# Reading an antibody interface on a bacterial short-chain dehydrogenase, mutant by mutant

The target is a bacterial short-chain dehydrogenase, possibly just one domain of it.

Target sequence, numbered sequentially: MKLKDKVAVITGSSKGIGAGIAKEYAKEGAKVVVNYASSKESADRVVAEITRNGGTAIAVQADISKIADIKRLFEEVNKAYGKLDILVNNASVWRYEMLAD

Starting antibody Fv, with the heavy and light chains each numbered sequentially: VH: EVQLVESGGGLVQPGGSLRLSCATSGYTISDYDHHWMRQAPGKGLEWVAGIRTSSGGTSYADSVKGRFTISVDKSKNTLYLQMNSLRAEDTAVYYCARVIPPGGIVIRDDTPVWGQGTLVTVSS VL: DIQMTQSPSSLSASVGDRVTITCRASQDIGYLLNWYQQKPGKAPKLLIYYLFLLASGVPSRFSGSGSGTDYTLTISSLQPEDFATYYCQQIEDLPLTFGAGTKVEIK

The two are predicted to dock like this:
Amino acid sequence: MKLKDKVAVITGSSKGIGAGIAKEYAKEGAKVVVNYASSKESADRVVAEITRNGGTAIAVQADISKIADIKRLFEEVNKAYGKLDILVNNASVWRYEMLAD
Amino acid sequence: EVQLVESGGGLVQPGGSLRLSCATSGYTISDYDHHWMRQAPGKGLEWVAGIRTSSGGTSYADSVKGRFTISVDKSKNTLYLQMNSLRAEDTAVYYCARVIPPGGIVIRDDTPVWGQGTLVTVSS
Amino acid sequence: DIQMTQSPSSLSASVGDRVTITCRASQDIGYLLNWYQQKPGKAPKLLIYYLFLLASGVPSRFSGSGSGTDYTLTISSLQPEDFATYYCQQIEDLPLTFGAGTKVEIK
């Protein structure tokens, strides 16, 4: 287990690629926080799959566009697991241009 | 241990050219974006250029666009900044940095790392 | 481009003082803001990333906060080694931009 005892937060992890990362990190031994904005049901399904497979996860509601929610998310991680080792933001916002094509 | 070491700075006349190098070690260069920042004497920090090492995509500050070229040689683990048509206002300490875009993986001890800088002086 | 307006440009403080430094973003950048410390002749050192997270080895007297597009670095009890220049940096979008810096000087 490559991530044994590591605490990971994956933003936007109730669905899609983020959910996949959350499940894989839990399989590798990480304690995972599944973040969702509005769909608690989706996040609960990810947590249930993780815990059914012997992993550790919690779901935390936070709208990552809101500063107060991000602050609360990090506080909940510390409350639940006592640290934060890995933060995965599952989207890139920096745009680069390819030259000479 | 992660290290970035700039070299190639020096004195150059206006209109001249200079190539900066940034030797990297202790990590896989293609896992990160790399940026050049600069700081004119007694002034603040300015972002100059960036490259996504994995794809080769680039971005430049307006003040250097068309004059500077950022590049990477993955086989040498070295980032470059080719600076052409240099102006007095390009006088600065130039720093290279390995950076993680917001949509990346941030590990507690795997945060942005800067080199110690190399001085470029553009003067007659 | 996103402009970062940092204030004050300088301040004088004594050891033990609570120091606050502010930055305002010209548009919404959420939590995508870093704080740097720089001492003369040295490269900038990351203090805080993603608004709230302390970089490794950074003491807990440093903290970040924000509301709307206004951001604050707080040093709860200034120490002799904290006399430096501080910069905010937005990391939402390219070009990355810094505040103009705040020089913290001994009173």
């Amino acid at each position: 287990m490559k991530l044994k005892d590591k605490v990971a937060v994956i933003t936007g992890s109730s669905k899609g690629i983020g959910a996949g990362i959350a499940k894989e990190y839990a399989k590798e031994g990480a304690k995972v926080v599944v973040n969702y904005a509005s769909s608690k049901e989706s996040a609960d399904r990810v947590v249930a799959e993780i815990t059914r497979n012997g992993g550790t996860a919690i779901a935390v509601q936070a709208d990552i566009s809101k500063i107060a929610d991000i602050k609360r998310l990090f506080e909940e991680v510390n409350k639940a697991y006592g640290k934060l080792d890995i933060l995965v933001n599952n989207a890139s916002v920096w745009r680069y241009e390819m030259l000479a094509d | 241990e992660v290290q970035l070491v700039e070299s190639g700075g020096g004195l150059v006349q206006p209109g001249g050219s200079l190539r900066l190098s940034c030797a990297t070690s202790g990590y896989t260069i293609s896992d990160y974006d790399h940026h050049w920042m600069r700081q004119a004497p007694g002034k603040g920090l300015e972002w100059v250029a960036g490259i996504r090492t994995s794809s080769g995509g680039t971005s430049y500050a307006d003040s250097v666009k068309g004059r500077f070229t950022i590049s990477v040689d993955k086989s040498k683990n070295t980032l470059y900044l080719q600076m052409n048509s240099l102006r007095a206002e390009d006088t600065a300490v130039y720093y290279c940095a390995r950076v993680i875009p917001p949509g990346g993986i941030v590990i507690r001890d795997d945060t942005p790392v800067w080199g110690q800088g190399t001085l470029v002086t553009v003067s007659s | 481009d996103i402009q970062m307006t940092q204030s004050p440009s300088s301040l004088s403080a004594s050891v033990g003082d609570r120091v606050t430094i502010t930055c305002r973003a010209s548009q919404d950048i959420g939590y995508l803001l870093n704080w740097y410390q720089q001492k003369p002749g040295k490269a900038p050192k990351l203090l805080i990333y993603y608004l709230f997270l302390l970089a490794s080895g950074v003491p807990s007297r440093f903290s970040g906060s924000g509301s709307g597009t206004d951001y604050t670095l707080t040093i709860s009890s200034l120490q002799p080694e904290d006399f430096a220049t501080y910069y905010c940096q937005q990391i939402e979008d390219l070009p990355l931009t810094f505040g103009a810096g705040t020089k913290v000087e001994i009173k």

Every structure and every effect on binding described here was predicted by computer, and none was measured.

## 1. Heavy-chain Val99 to Ala and Ile100 to Leu

This mutant changes two neighbors in CDR-H3, Val99 to Ala and Ile100 to Leu. It scores below the incumbent, which is the best design so far and here the starting one. Val99 packs against the target's Trp94, whereas Ala99 only grazes Tyr96. Residue 100 makes slight contact either way, with Trp94 as Ile and with Tyr96 as Leu. Light-chain Glu92 gains a salt bridge with the target's Arg95, yet the prediction still falls. Alanine's smaller nonpolar surface probably costs packing on Trp94, though the two mutations are not separated.

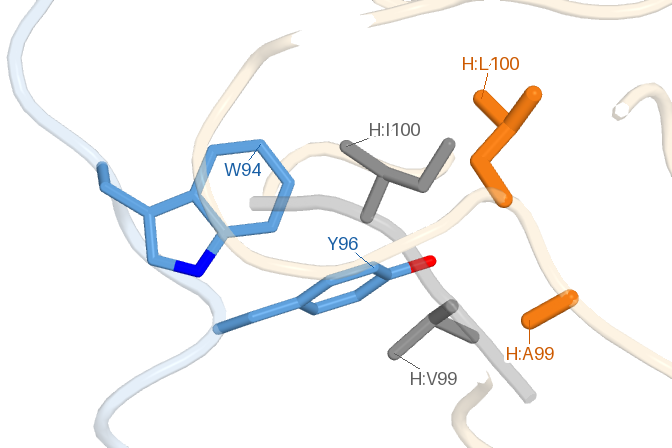
Heavy-chain Val99 to Ala and Ile100 to Leu near the target's Trp94 and Tyr96, with old side chains in gray, new ones in orange and target residues in blue. The close-ups each come from a single predicted structure, whose polar contacts are dashed; some don't hold up in repeat predictions, and the text doesn't count them.

## 2. Heavy-chain Gly56 to Val and light-chain Leu53 to Tyr

Here Gly56 to Val in CDR-H2 is paired with Leu53 to Tyr in CDR-L2. The pair is predicted to destabilize the complex, and the incumbent stays. Gly56 lightly touches the target's Met98, and Val56 has no lasting target contact. Leu53 packs on Phe74 and Leu84, and so does Tyr53. These contacts hardly account for the drop. One possibility is that tyrosine brings a polar hydroxyl to a largely nonpolar patch.

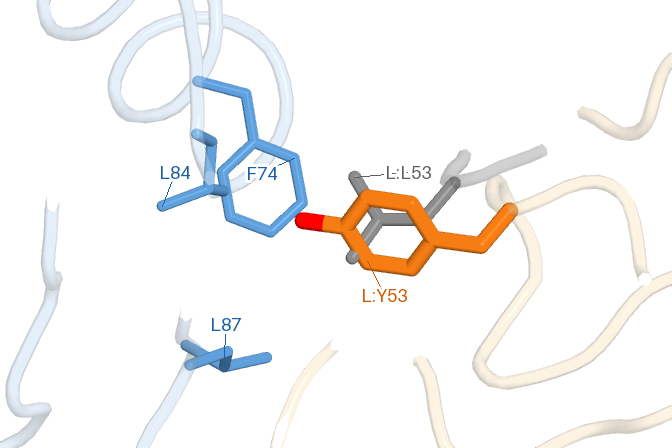
Light-chain Leu53 to Tyr beside the target's Phe74, Leu84 and Leu87.

## 3. Heavy-chain Arg52 to Ala

A single mutation in CDR-H2 replaces Arg52 with Ala. The mutant scores above the incumbent and takes its place, so Ala52 is carried forward. Arg52 packs on the target's Tyr96 but makes no salt bridge there. Ala52 still packs on Tyr96, and nearby heavy-chain Ser55 now packs on Met98. A plausible reading is that the long, charged side chain was earning little against an aromatic neighbor. Because nothing else changed, the predicted gain belongs to this mutation.

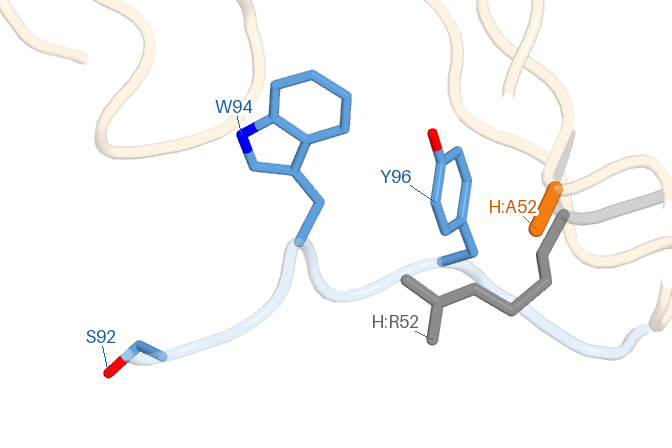
Heavy-chain Arg52 to Ala near the target's Ser92, Trp94 and Tyr96.

## 4. Light-chain Leu96 to Ile

In CDR-L3, Leu96 becomes Ile. The mutant scores level with the incumbent, which keeps its leucine. Both side chains pack on the target's Trp94, and light-chain Ile91 also gains packing there. Leucine and isoleucine are equal in size and similarly nonpolar, which likely explains why the exchange is neutral.

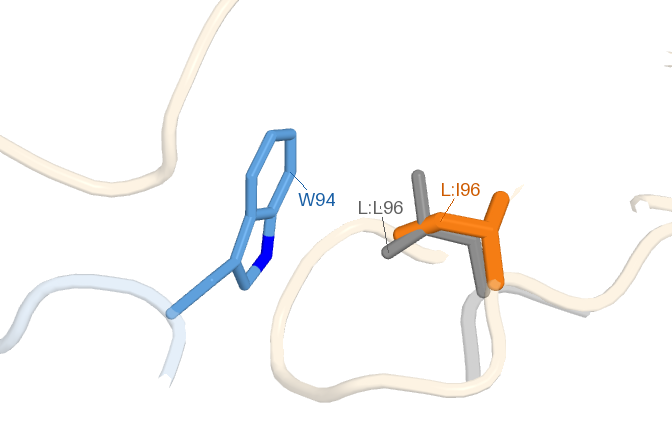
Light-chain Leu96 to Ile against the target's Trp94.

## 5. Heavy-chain Ile100 to Tyr and Pro102 to Ile

Two CDR-H3 mutations come together, Ile100 to Tyr and Pro102 to Ile. This mutant scores far below the incumbent, which is retained. Pro102 forms a backbone hydrogen bond to the target's Asn89 and packs on Ser92, Val93 and Trp94. Ile102 loses that bond and packs on Trp94 and Tyr96 instead. Residue 100 merely brushes Trp94 before and after. Elsewhere on the heavy chain, Val99 and Pro101 lose their packing on Trp94, and Ser55 loses Met98. The added bulk may disturb the loop, but which mutation does the harm is unresolved.

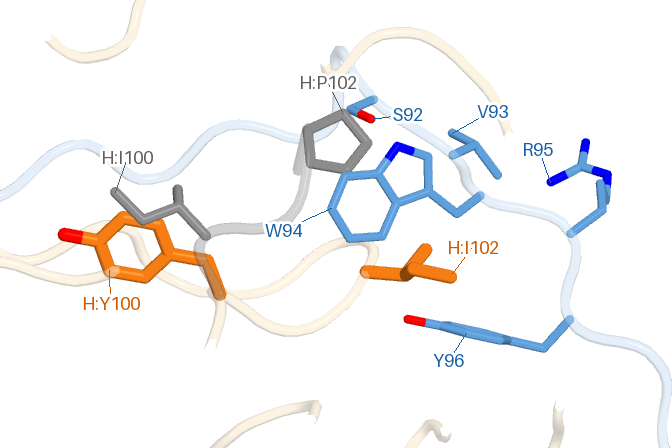
Heavy-chain Ile100 to Tyr and Pro102 to Ile near the target's Ser92, Val93, Trp94, Arg95 and Tyr96, with the old binder laid onto the new pose.

## 6. Heavy-chain Pro112 to Ser and light-chain Glu92 to Lys

This mutant joins Pro112 to Ser in CDR-H3 with Glu92 to Lys in CDR-L3. Together they are predicted to stabilize the complex, and both enter the incumbent. The contacts do not say why. Residue 112 has no steady contact with the target as either proline or serine, and residue 92 only skims the target's Trp94 as either glutamate or lysine. The gain belongs to the pair, with no way to divide it.

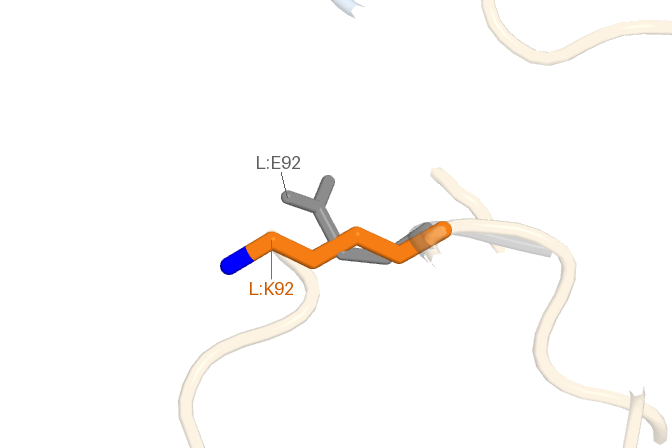
Light-chain Glu92 to Lys, with no target residue close enough to be drawn.

## 7. Heavy-chain Ile51 to Tyr and Val106 to Ile

Ile51 to Tyr in CDR-H2 is tested with Val106 to Ile in CDR-H3. The result is a tie, so the incumbent is unchanged. Residue 51 makes only light contact with the target's Tyr96 in both versions. Val106 pairs backbone to backbone with Leu87, and Ile106 does the same. Asp33 on the heavy chain loses its packing on Trp94, without a visible penalty overall. Since the Leu87 pairing uses no side chain, it can plausibly survive a change between two nonpolar residues.

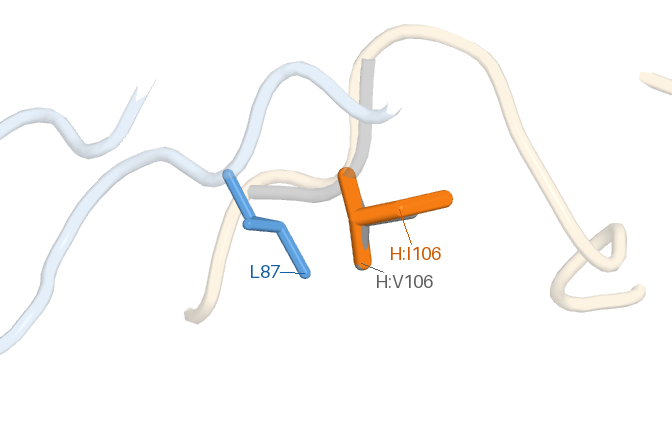
Heavy-chain Val106 to Ile beside the target's Leu87.

## 8. Light-chain Tyr50 to Lys and Asp93 to Leu

The mutations are Tyr50 to Lys in CDR-L2 and Asp93 to Leu in CDR-L3. The mutant falls far below the incumbent, which stands. Tyr50 packs on the target's Leu87, while Asp93 barely reaches Trp94. The model does not place either new side chain reliably, so their contacts cannot be read. Trading an aromatic ring for a positive charge beside nonpolar Leu87 is a likely liability, but the Asp93 change could also contribute.

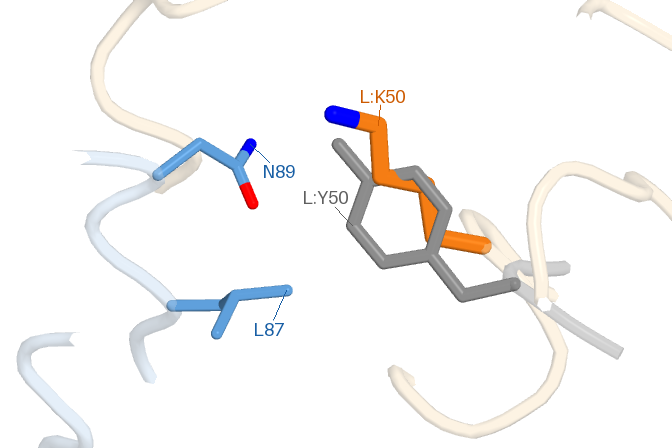
Light-chain Tyr50 to Lys near the target's Leu87 and Asn89.

## 9. Heavy-chain Gly50 to Leu and Gly104 to Asp

Two heavy-chain glycines are replaced, Gly50 by Leu in CDR-H2 and Gly104 by Asp in CDR-H3. The complex is predicted to be strongly destabilized, and the incumbent remains. Gly50 just touches the target's Tyr96, and Leu50 packs on it. Gly104 shares a backbone-to-backbone hydrogen bond with Asn89, which Asp104 gives up for a salt bridge with Arg95. Meanwhile Asp33 loses its hydrogen bond and packing on Tyr96, and His35 loses its hydrogen bond there. Side chains added where glycine had none may crowd these partners, and the new contacts do not compensate.

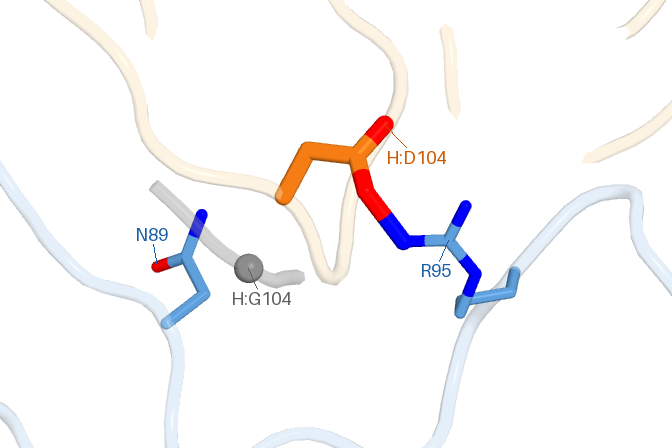
Heavy-chain Gly104 to Asp near the target's Asn89 and Arg95.

## 10. Heavy-chain Gly50 to Asp and Arg108 to Tyr

Gly50 to Asp in CDR-H2 accompanies Arg108 to Tyr in CDR-H3. This mutant too scores far below the incumbent, which is kept. Asp50 makes only a light contact, now with the target's Trp94. Arg108 has a salt bridge with Asp85, and its side chain hydrogen-bonds to the backbone of Leu84. Tyr108 loses both but packs on Leu84 and Asp85 and keeps the backbone pairing with Asp85. Asp33 also loses packing on Trp94, and His35 its hydrogen bond to Tyr96. Crowding at position 50 would fit both replacements tried there, but the Arg108 change may share the blame.

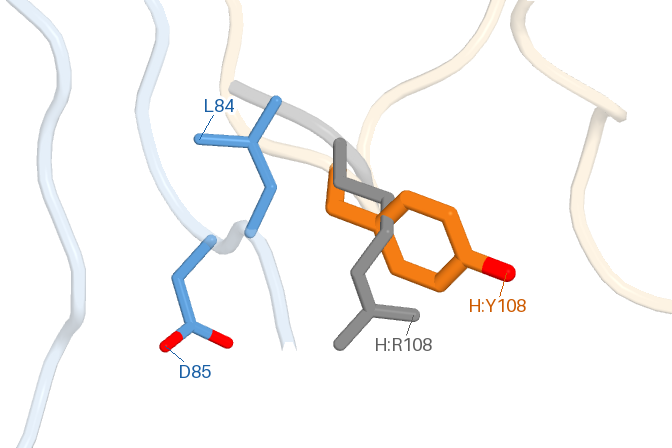
Heavy-chain Arg108 to Tyr near the target's Leu84 and Asp85.

## 11. Light-chain Phe52 to Met and Leu94 to Ala

Phe52 to Met in CDR-L2 is combined with Leu94 to Ala in CDR-L3. The pair is predicted to destabilize the complex severely, leaving the incumbent in place. Phe52 packs on the target's Ile67, Ile70, Lys71 and Phe74, but Met52 keeps only Lys71 and Phe74. Leu94 packs on Trp94 and Tyr96, and Ala94 has no steady contact. The binder also shifts on the target, and heavy-chain Asp33 and His35 lose packing on Trp94. Less nonpolar surface at both sites is the likely cause, with the shares unknown.

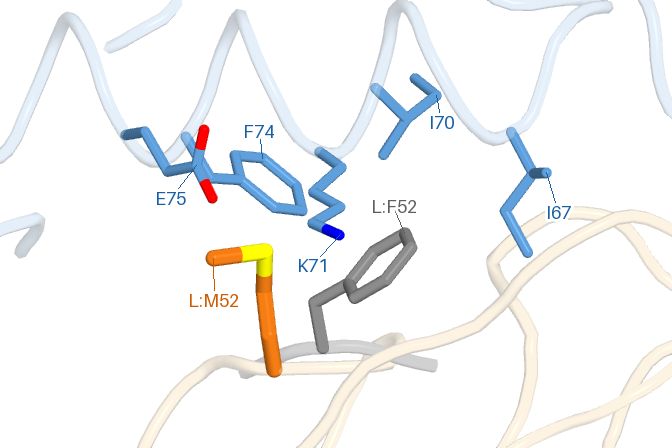
Light-chain Phe52 to Met among the target's Ile67, Ile70, Lys71, Phe74 and Glu75.

## 12. Heavy-chain Asp33 to Val and Gly104 to Val

Valine replaces both Asp33 in CDR-H1 and Gly104 in CDR-H3. Again the mutant scores far below the incumbent, which is unchanged. Asp33 packs on the target's Trp94 and Tyr96 and hydrogen-bonds to Tyr96, whereas Val33 only packs on Tyr96. Val104 loses the backbone pairing with Asn89 and lightly touches Leu87 and Val88. The pose shifts, and His35 loses its hydrogen bond to Tyr96. Valine's nonpolar side chain cannot replace aspartate's hydrogen bond, which probably contributes, though position 104 may matter as much.

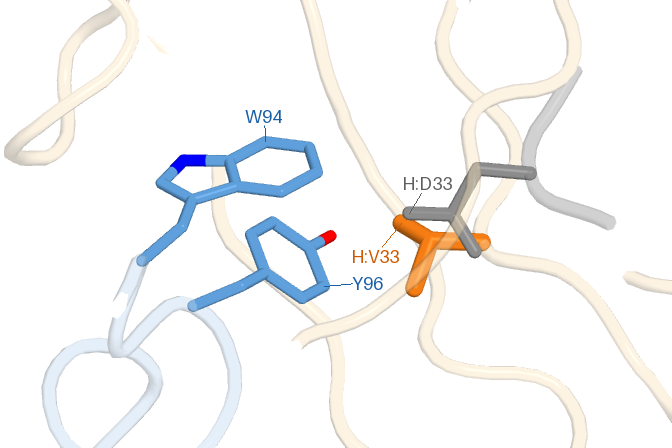
Heavy-chain Asp33 to Val near the target's Trp94 and Tyr96.

## 13. Heavy-chain Gly103 to Tyr and Arg108 to His

Both mutations lie in CDR-H3, Gly103 to Tyr and Arg108 to His. The mutant scores above the incumbent and replaces it, carrying both forward. Gly103 pairs through its backbone with the target's Ser92. Tyr103 instead makes a backbone hydrogen bond to Asn89 and packs on Val93 and Trp94. His108 keeps the backbone pairing and packing with Asp85 but loses arginine's salt bridge and its bond to Leu84. Pro102 gains backbone pairings with Ala91 and Ser92. Tyrosine's added aromatic surface may outweigh the losses, but the mutations are not tested apart.

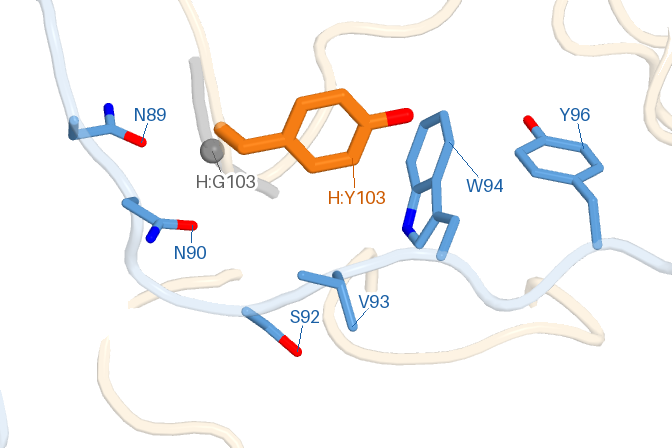
Heavy-chain Gly103 to Tyr near the target's Asn89, Asn90, Ser92, Val93, Trp94 and Tyr96.

## 14. Heavy-chain Pro102 to Leu and Tyr103 to Gly

Pro102 to Leu joins Tyr103 to Gly, which restores the earlier glycine. The mutant is predicted to be much less stable as a complex, so the incumbent holds. Leu102 packs on the target's Ser92, Val93 and Trp94 but loses proline's backbone pairings with Ala91 and Ser92. Gly103 pairs with Asn89 and Ser92 through its backbone, yet gives up the packing on Val93 and Trp94. Light-chain Tyr31 and Leu32 also lose Ala91. Lost aromatic surface at position 103 may be part of the cause, alongside the change at Pro102.

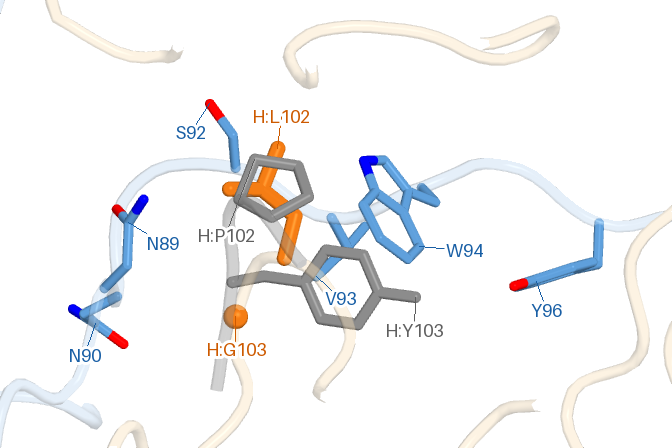
Heavy-chain Pro102 to Leu and Tyr103 to Gly near the target's Asn89, Asn90, Ser92, Val93, Trp94 and Tyr96.

## 15. Heavy-chain His35 to Val and Val106 to Leu

His35 to Val in CDR-H1 comes with Val106 to Leu in CDR-H3. The score drops far below the incumbent's, and the incumbent stays. His35 packs on the target's Trp94, but Val35 has no steady target contact. Leu106 preserves the backbone pairing with Leu87. Asp33 loses packing on Trp94, and Pro102 trades its pairings with Ala91 and Ser92 for a backbone bond to Asn89. Losing histidine's aromatic ring beside Trp94 is the likelier problem, although Leu106 is not cleared.

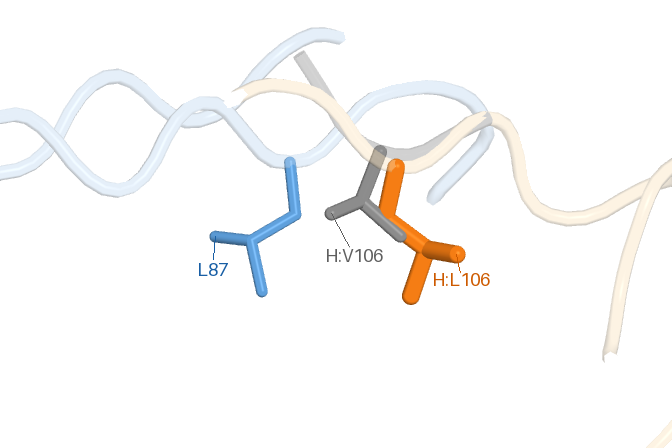
Heavy-chain Val106 to Leu beside the target's Leu87.

## 16. Heavy-chain Tyr103 to Gln and Val106 to Ile

In CDR-H3, Tyr103 becomes Gln and Val106 becomes Ile. The mutant matches the incumbent, which is not replaced. Tyr103 packs on the target's Val93 and Trp94, while Gln103 packs on Val93 and Asn90 and hydrogen-bonds to Asn90. Ile106 keeps the pairing with Leu87. Pro102 loses its pairing with Ser92 but gains a backbone bond to Asn89. Glutamine's polar contact with Asn90 plausibly offsets the lost aromatic packing.

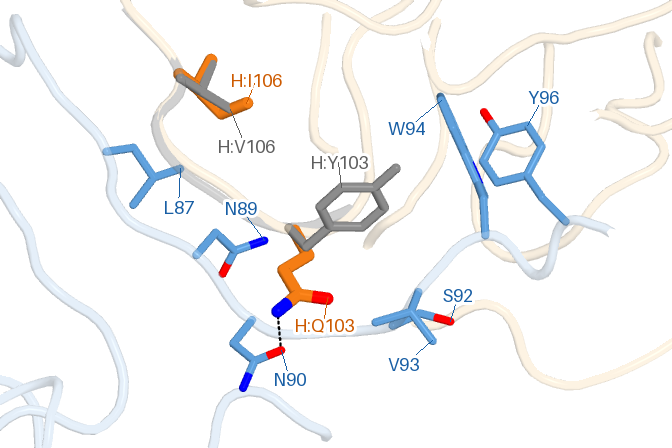
Heavy-chain Tyr103 to Gln and Val106 to Ile near the target's Leu87, Asn89, Asn90, Ser92, Val93, Trp94 and Tyr96.

## 17. Heavy-chain Ile107 to Lys and light-chain Tyr50 to His

Ile107 to Lys in CDR-H3 is paired with Tyr50 to His in CDR-L2. The mutant scores below the incumbent, which is retained. Residue 107 contacts the target only lightly in either form. Tyr50 packs on Phe74 and Leu87 and hydrogen-bonds to Asn89, but His50 merely touches the first two. Pro102 also loses its pairings with Ala91 and Ser92. Histidine's smaller, more polar ring probably covers this nonpolar patch less well, though Lys107 may contribute.

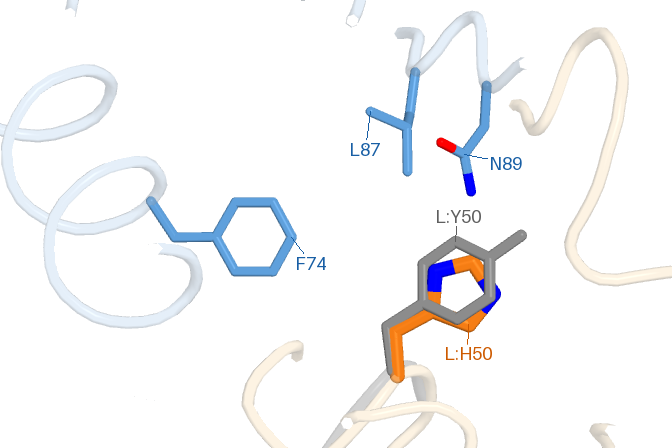
Light-chain Tyr50 to His near the target's Phe74, Leu87 and Asn89.

## The final design

The best design is the mutant from trial 13, and it scores far above the start. It carries heavy-chain Ala52, Tyr103, His108 and Ser112, and light-chain Lys92.

Final antibody Fv: VH: EVQLVESGGGLVQPGGSLRLSCATSGYTISDYDHHWMRQAPGKGLEWVAGIATSSGGTSYADSVKGRFTISVDKSKNTLYLQMNSLRAEDTAVYYCARVIPPYGIVIHDDTSVWGQGTLVTVSS VL: DIQMTQSPSSLSASVGDRVTITCRASQDIGYLLNWYQQKPGKAPKLLIYYLFLLASGVPSRFSGSGSGTDYTLTISSLQPEDFATYYCQQIKDLPLTFGAGTKVEIK

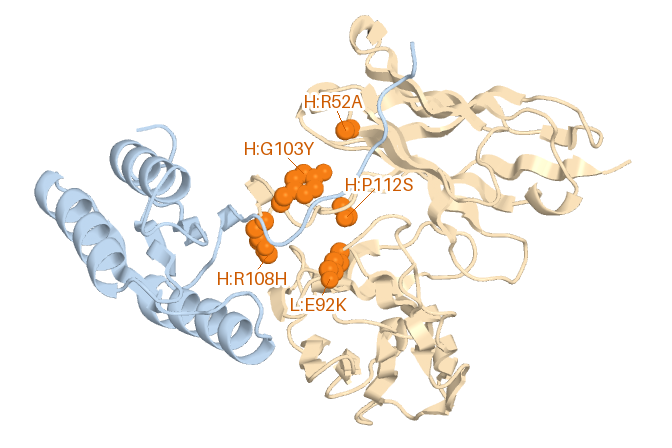
The whole final complex, with the target in pale blue, the binder in pale orange and the side chains that differ from the start as orange spheres.

## What this target wants from a binder

The predictions favor a nonpolar and aromatic surface around the target's Trp94 and Tyr96. Heavy-chain Val99, Pro101 and His35 and light-chain Leu94 and Leu96 supply much of it, and Ile serves as well as Leu at light-chain 96. Asp33 adds a hydrogen bond to Tyr96. At heavy-chain 52, small alanine is preferred to arginine, the clearest lesson because that mutation was tested alone.

On the light chain, Phe52 suits the patch formed by Ile67, Ile70, Lys71 and Phe74, and Tyr50 suits Phe74, Leu87 and Asn89. Charged or more polar replacements at position 50 look unfavorable, though each was tested with a partner.

CDR-H3 also needs its backbone pairings with the target's strand and the loop after it. Position 106 tolerates Ile in two neutral pairs, while Leu is unproven. Tyr or Gln appears to suit position 103, and His108 is acceptable alongside Tyr103. Replacing Pro102, or the glycines at 50 and 104, is best avoided, since every mutant that did so scored far lower, always with a second mutation present. The benefit of Ser112 with Lys92 remains unexplained.